Designing a minibinder against a putative GNAT family acetyltransferase from Kribbella

Target sequence: MDNDDVTVADAPEHHRYEARDASGALMGIATYRRTSDHITFLHTETMPEFQGRGVAGKVARQSLEDARAAGIKVRPACPYYIQYFEKHPEYADLLEGVAS

Starting binder: QSFYEFLKKVGRLALAYAFIIQLENPPYINELYDFLAKRLKKVGEEEREKIIEDYAEGMRRELAKEVGEREAERRAENFKRRIRAKIAQ

All structures here are computed rather than measured, and every verdict on binding is a prediction drawn from scoring a modeled interface.

The first mutant, F35M with R39M, ranks worse than the starting design. In the binder's second helix, Phe35 lies against target Pro79, Ile82 and Gln83, while Arg39 forms a salt bridge with target Glu86. Methionine supplies neither a flat ring nor a charge, and the mutant cannot be placed reliably on the target. The starting design remains the current lead.

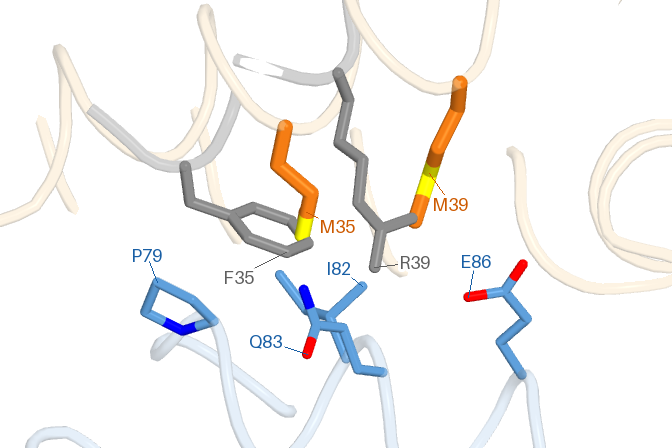
F35M and R39M near target Pro79, Ile82, Gln83 and Glu86, with old side chains gray, new ones orange and target residues blue. Each close-up shows one of several predicted models, with close polar atoms joined by dashes; a bond that most other predictions lack is treated as absent in the text.

F3Q with I21A, both in the first helix, is superior by the score and becomes the current lead. Gln3 only grazes target Glu86, where Phe3 rested. Ala21 keeps isoleucine's contact with target Leu42, and its backbone now hydrogen bonds to target Arg33. A smaller side chain may let the helix approach this strand, though neither substitution is tested alone.

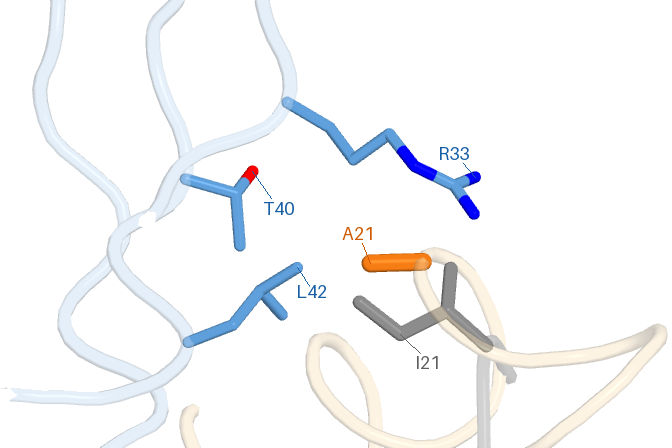
I21A beside target Arg33, Thr40 and Leu42.

Y17K with F35Y underperforms in silico and is dropped. Lys17 trades tyrosine's hydrogen bond to target Glu96 for a salt bridge, but brings a positive charge close to target Arg75, which may cancel the benefit. Tyr35 keeps phenylalanine's partners as the binder shifts position.

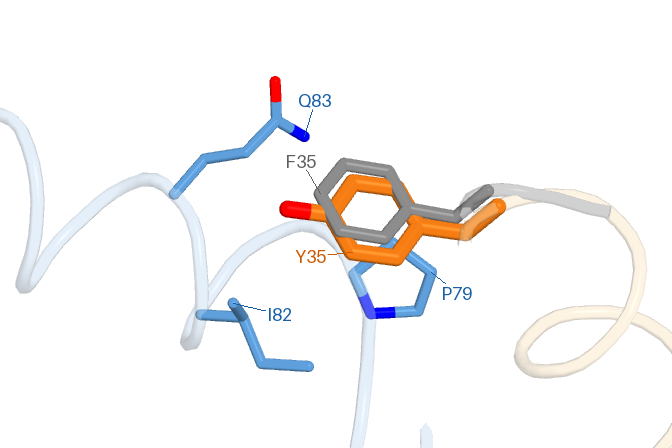
F35Y with target Pro79, Ile82 and Gln83.

Combining A14Y and Y28T is predicted to destabilize the complex severely, and no dependable binding mode emerges. In the current lead, Ala14 sits against target Ile82, where a large ring may not fit. Tyr28, in the second helix, covers target Leu42 and His43, which a short threonine may fail to reach.

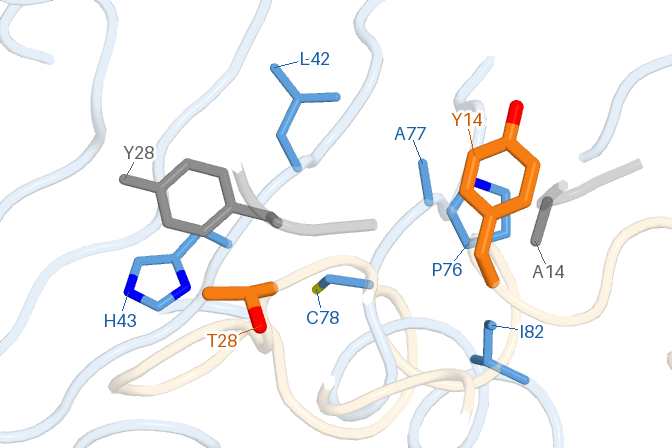
A14Y and Y28T laid onto the earlier design's pose, near target Leu42, His43, Pro76, Ala77, Cys78 and Ile82.

The mutant carrying V10A and A21F is inferior by the score. Shortening Val10 reduces its contact with target Ile82 to a glancing one. Phe21 reaches target Arg33, Thr40 and Leu42 but lacks alanine's backbone hydrogen bond, so filling more space here brings no evident reward.

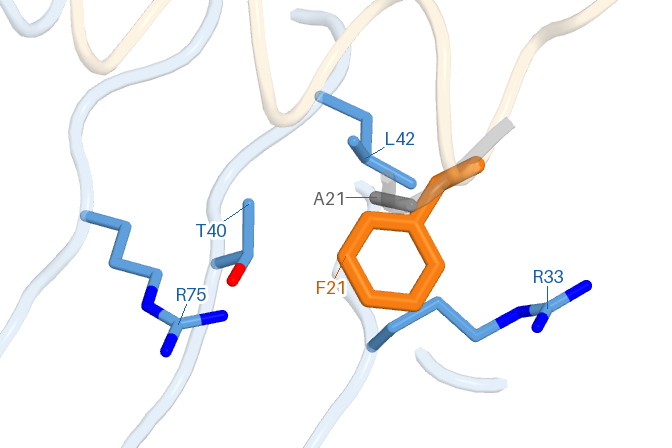
A21F among target Arg33, Thr40, Leu42 and Arg75.

Together, Q22M, Y28Q and L32P rank far worse, leaving the binder's placement uncertain. Gln22 has no regular partner in the current lead, but Y28Q removes the ring from target Leu42 and His43. Leu32 only brushes target Ala77, Pro79 and Ile82, yet proline, which lacks a backbone amide hydrogen, could disrupt the second helix itself.

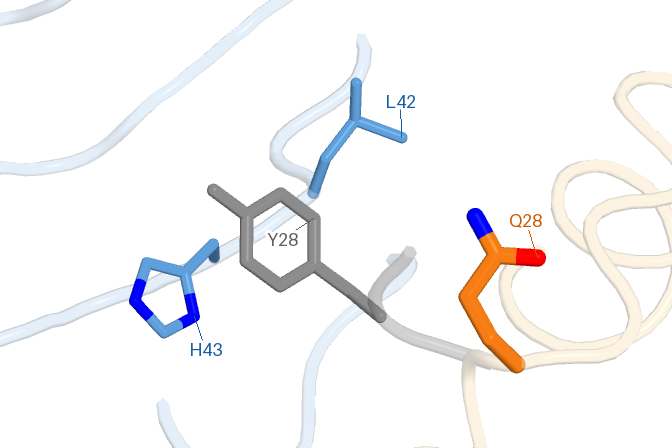
Y28Q laid onto the earlier design's pose, beside target Leu42 and His43.

L13K with R39W is expected to hurt considerably, and again the model finds no convincing arrangement. Leu13 lies at the edge of target Glu96, so lysine might seem a natural partner. Tryptophan, however, cannot reproduce the salt bridge from Arg39 to target Glu86. Either substitution could be responsible.

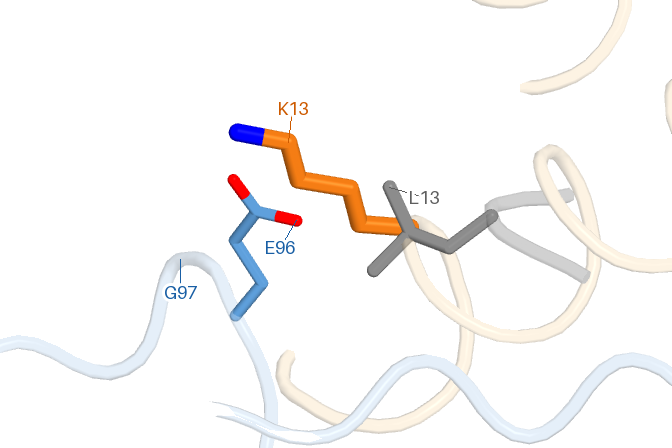
L13K near target Glu96 and Gly97.

Y17F with A18G leaves the score essentially unchanged, so the current lead stays. Phe17 gives up tyrosine's contact with target Arg75 and hydrogen bond to Glu96, and Gly18 loses a faint contact with target Ala77. The binder also moves, and its Phe6 leaves target Phe85. The contacts do not explain why these losses cost so little.

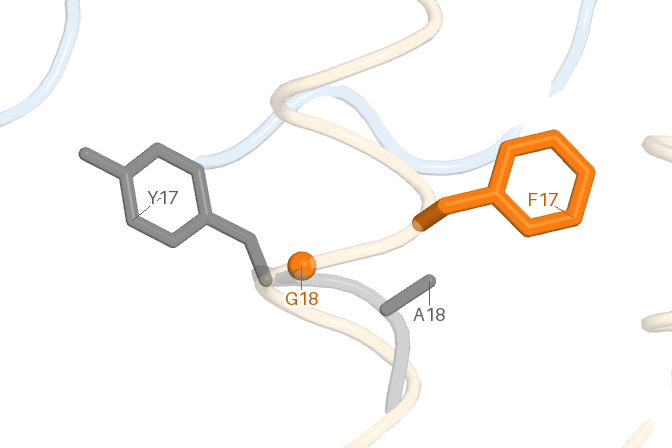
Y17F and A18G, with the old binder laid onto the new pose and no target residue close enough to draw.

The combination of V10I, R12Y and F19A performs about as well as the current lead in silico and is not adopted. Ile10 extends valine's hydrophobic contact from target Ile82 to Pro76 and Leu95 as well, without a net gain. Binder positions 12 and 19 engage the target neither before nor after.

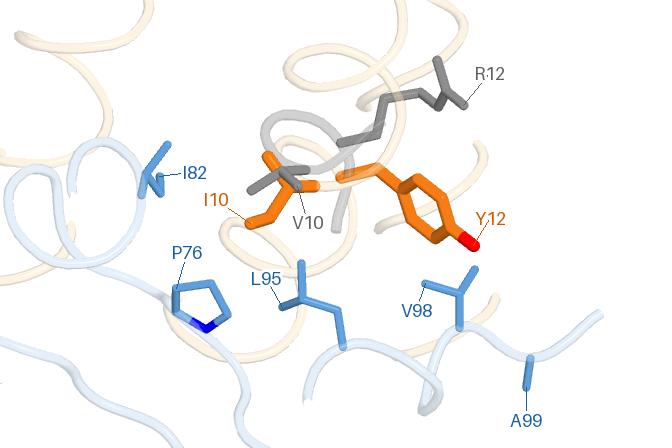
V10I and R12Y, with target Pro76, Ile82, Leu95, Val98 and Ala99.

A18G with L32K ranks worse. Gly18 skims target Ala77 much as alanine does. Lys32 hydrogen bonds to the backbone of that residue, but places a charge in leucine's largely nonpolar surroundings, and binder Glu31 loses its hydrogen bond to target His43. Since A18G appeared in a neutral mutant, lysine is the likelier cause.

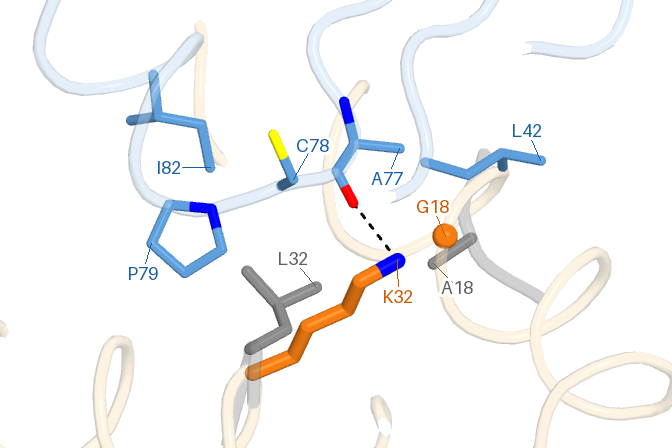
L32K and A18G near target Leu42, Ala77, Cys78, Pro79 and Ile82.

L15I, P27E and K41R together are far superior by the score, and this mutant becomes the current lead. Ile15 meets target Ile82, which Leu15 did not steadily reach, while positions 27 and 41 in the second helix remain free of the target. The binder settles differently: Leu13 and Tyr17 rest against target Glu96 and Ala18 against target Ala77, although the contacts of Phe6 with target Phe85 and Glu31 with target His43 are lost. The new hydrophobic contact may contribute, but the other substitutions could act through the binder's own fold.

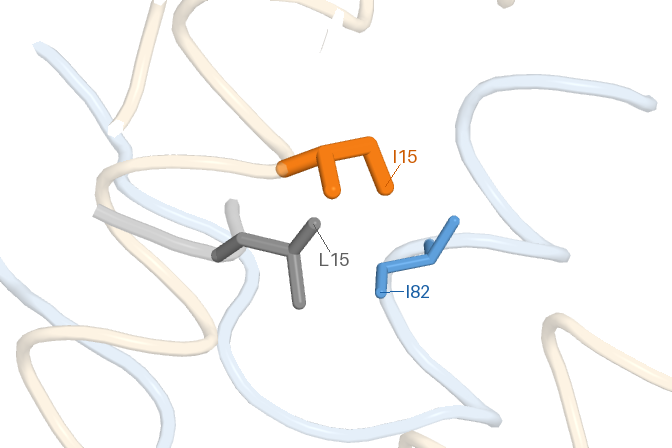
L15I beside target Ile82, with the old binder laid onto the new pose.

The mutant with L13M, I15G and Q22Y underperforms badly in silico. Met13 adds target Pro76 and Leu95 to leucine's contact with Glu96, but Gly15 has no side chain to offer target Ile82. In the current lead, Gln22 hydrogen bonds to the backbone of target Leu42 and Ala77, and Tyr22 makes no lasting contact in its place. The binder moves, and these lost anchors probably outweigh methionine's reach.

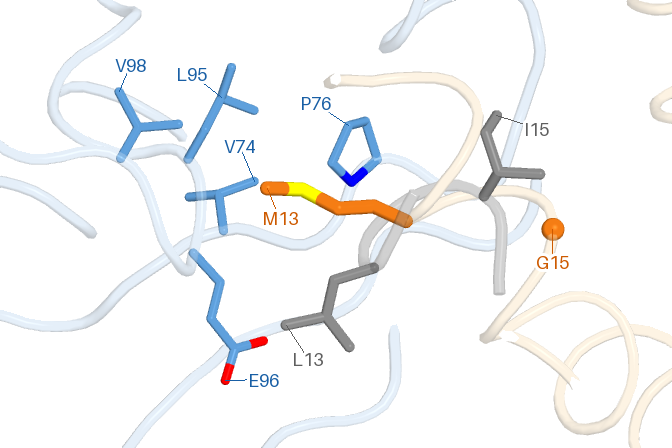
L13M and I15G near target Val74, Pro76, Leu95, Glu96 and Val98, with the old binder laid onto the new pose.

A14S, Y17W and L32Q are predicted to destabilize the complex greatly. Ser14 gains contact with target Ile82 while binder Ile15 loses it, and Trp17 keeps tyrosine's partners, target Arg75 and Glu96. Gln32 exchanges leucine's contact with target Cys78 and Pro79 for a hydrogen bond to the backbone of Ala77. As with lysine, that bond may be poor compensation for a nonpolar side chain.

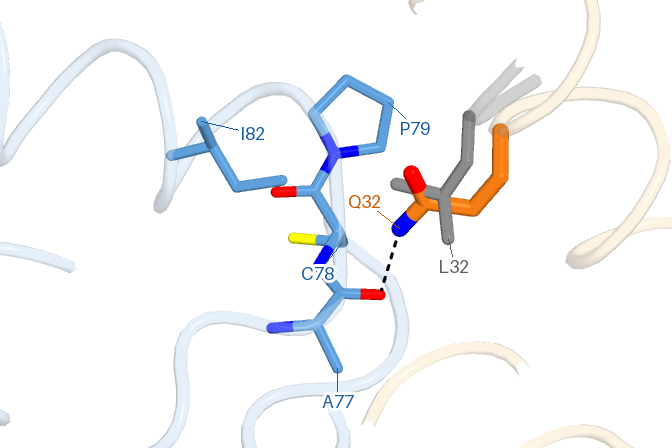
L32Q with target Ala77, Cys78, Pro79 and Ile82.

V43L with D54V makes no appreciable difference to the ranking, and the current lead stands. Binder position 43 lies in a loop and position 54 in the third helix. Neither engages the target with either side chain, which fits the neutral result.

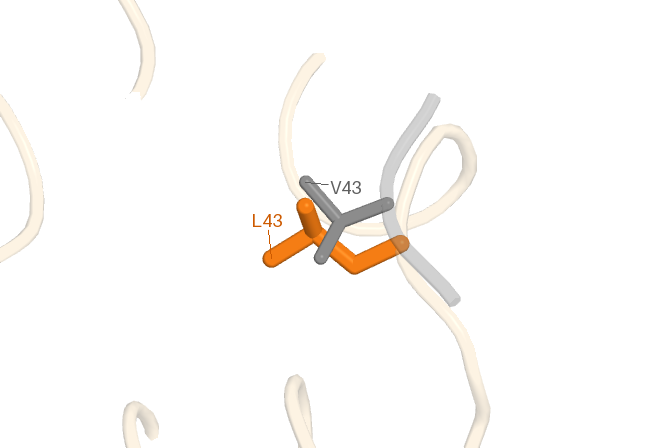
V43L, with no target residue close enough to draw.

F6Y, Y17D and L32M are jointly far inferior by the score. Phe6 lies against target Glu86 and Ala92, whereas Tyr6 keeps only a light contact with Ala92. Asp17 forms a salt bridge with target Arg75 but gives up Glu96, whose charge it shares. Met32 retains target Cys78 and Pro79 and adds Ile82. The binder shifts, and the clearest local losses are at positions 6 and 17.

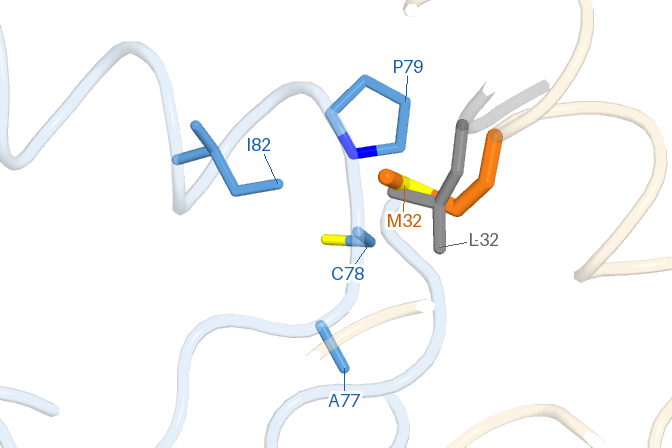
L32M with target Ala77, Cys78, Pro79 and Ile82.

Q22D, Y28F and F35Y together are expected to hurt. Phe28 keeps target His43 and adds Leu42, while Tyr35 preserves phenylalanine's contacts. Asp22 loses glutamine's hydrogen bonds, plausibly because a carboxylate cannot donate to backbone carbonyls. As the binder repositions, its Ile15 also parts from target Ile82.

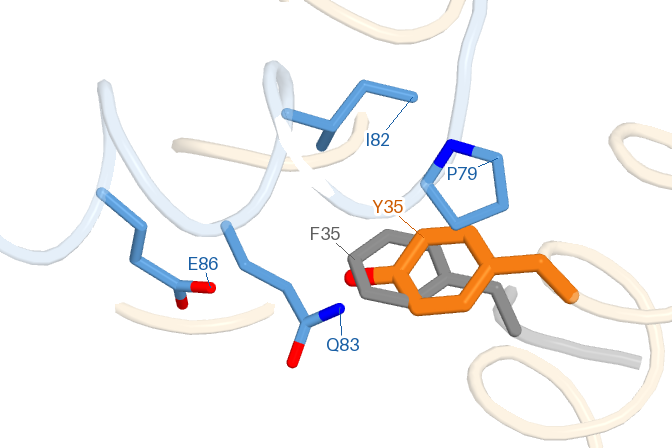
F35Y beside target Pro79, Ile82, Gln83 and Glu86.

L13R with L32E ranks far worse and yields no trustworthy model of the complex. Both substitutions put a charge in place of a leucine, one against target Glu96 and the other against target Cys78 and Pro79. Glutamate seems ill suited to that nonpolar patch, and any attraction between Arg13 and target Glu96 fails to rescue the mutant.

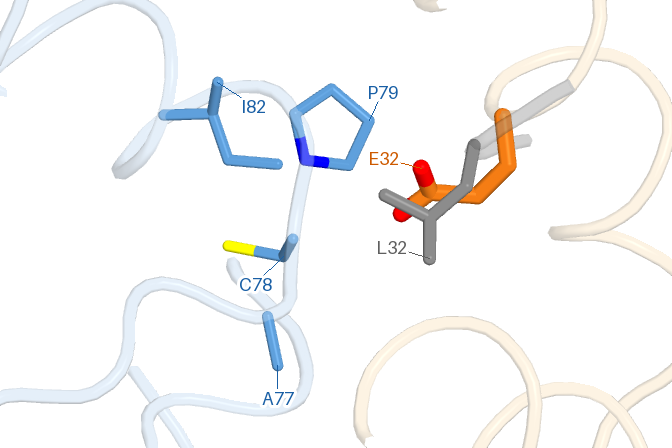
L32E near target Ala77, Cys78, Pro79 and Ile82.

Q22M with E46K underperforms in silico. Met22 still touches target Leu42 and Ala77 but cannot make glutamine's hydrogen bonds to their backbone. Binder Ile15 loses target Ile82, and binder Leu32 loses target Cys78 and Pro79. Position 46, in the third helix, has no target partner before or after.

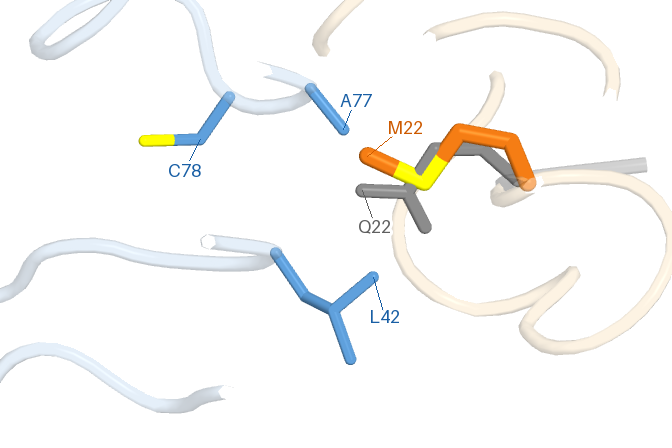
Q22M with target Leu42, Ala77 and Cys78.

R12Y with Q22M is also inferior by the score. Position 12 stays clear of the target, while Met22 again replaces hydrogen bonds with nonpolar contact and binder Leu32 again leaves target Cys78 and Pro79. The same pattern with different companion substitutions points to Q22M as the cause.

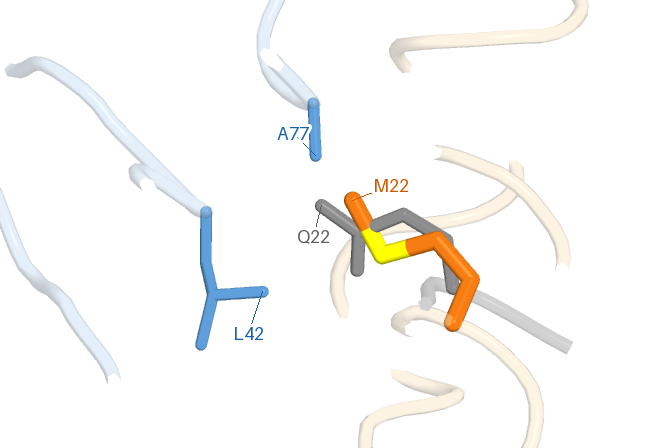
Q22M beside target Leu42 and Ala77.

The best design overall carries F3Q, L15I, I21A, P27E and K41R. It ranks far better than the starting design, and its interface is predicted with confidence.

Final binder: QSQYEFLKKVGRLAIAYAFIAQLENPEYINELYDFLAKRLRKVGEEEREKIIEDYAEGMRRELAKEVGEREAERRAENFKRRIRAKIAQ

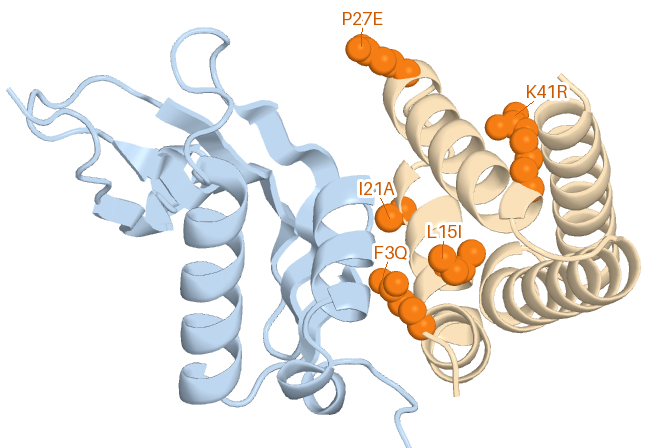
The whole final complex, with the target pale blue, the binder pale orange and side chains that differ from the start shown as orange spheres.

The predictions favor a binder that covers the target's largely nonpolar stretch from Ala77 to Ile82 with hydrophobic side chains: Ile15 and Phe35 at target Ile82, Leu32 at Cys78 and Pro79, and Ala18 at Ala77. Polar anchors flank this patch. Binder Gln22 supplies an amide for the backbone of target Leu42 and Ala77, and binder Arg39 supplies a positive charge for target Glu86 and a hydrogen bond to Gln83. Around the rim, binder Phe6 meets target Glu86 and Ala92, Leu13 meets Glu96, Tyr17 spans Arg75 and Glu96, and Tyr28 lies against His43. Small residues appear to suit binder positions 14 and 21.

The same predictions argue against charged or polar residues or proline at binder position 32, charges at 13 or 17, a nonaromatic residue at 28, and replacing Gln22, Phe35 or Arg39. Because the substitutions come in groups, these preferences are inferences, with the case for Gln22 among the clearest. An added hydrogen bond or salt bridge is not in itself a predicted gain when it displaces a side chain that already fits.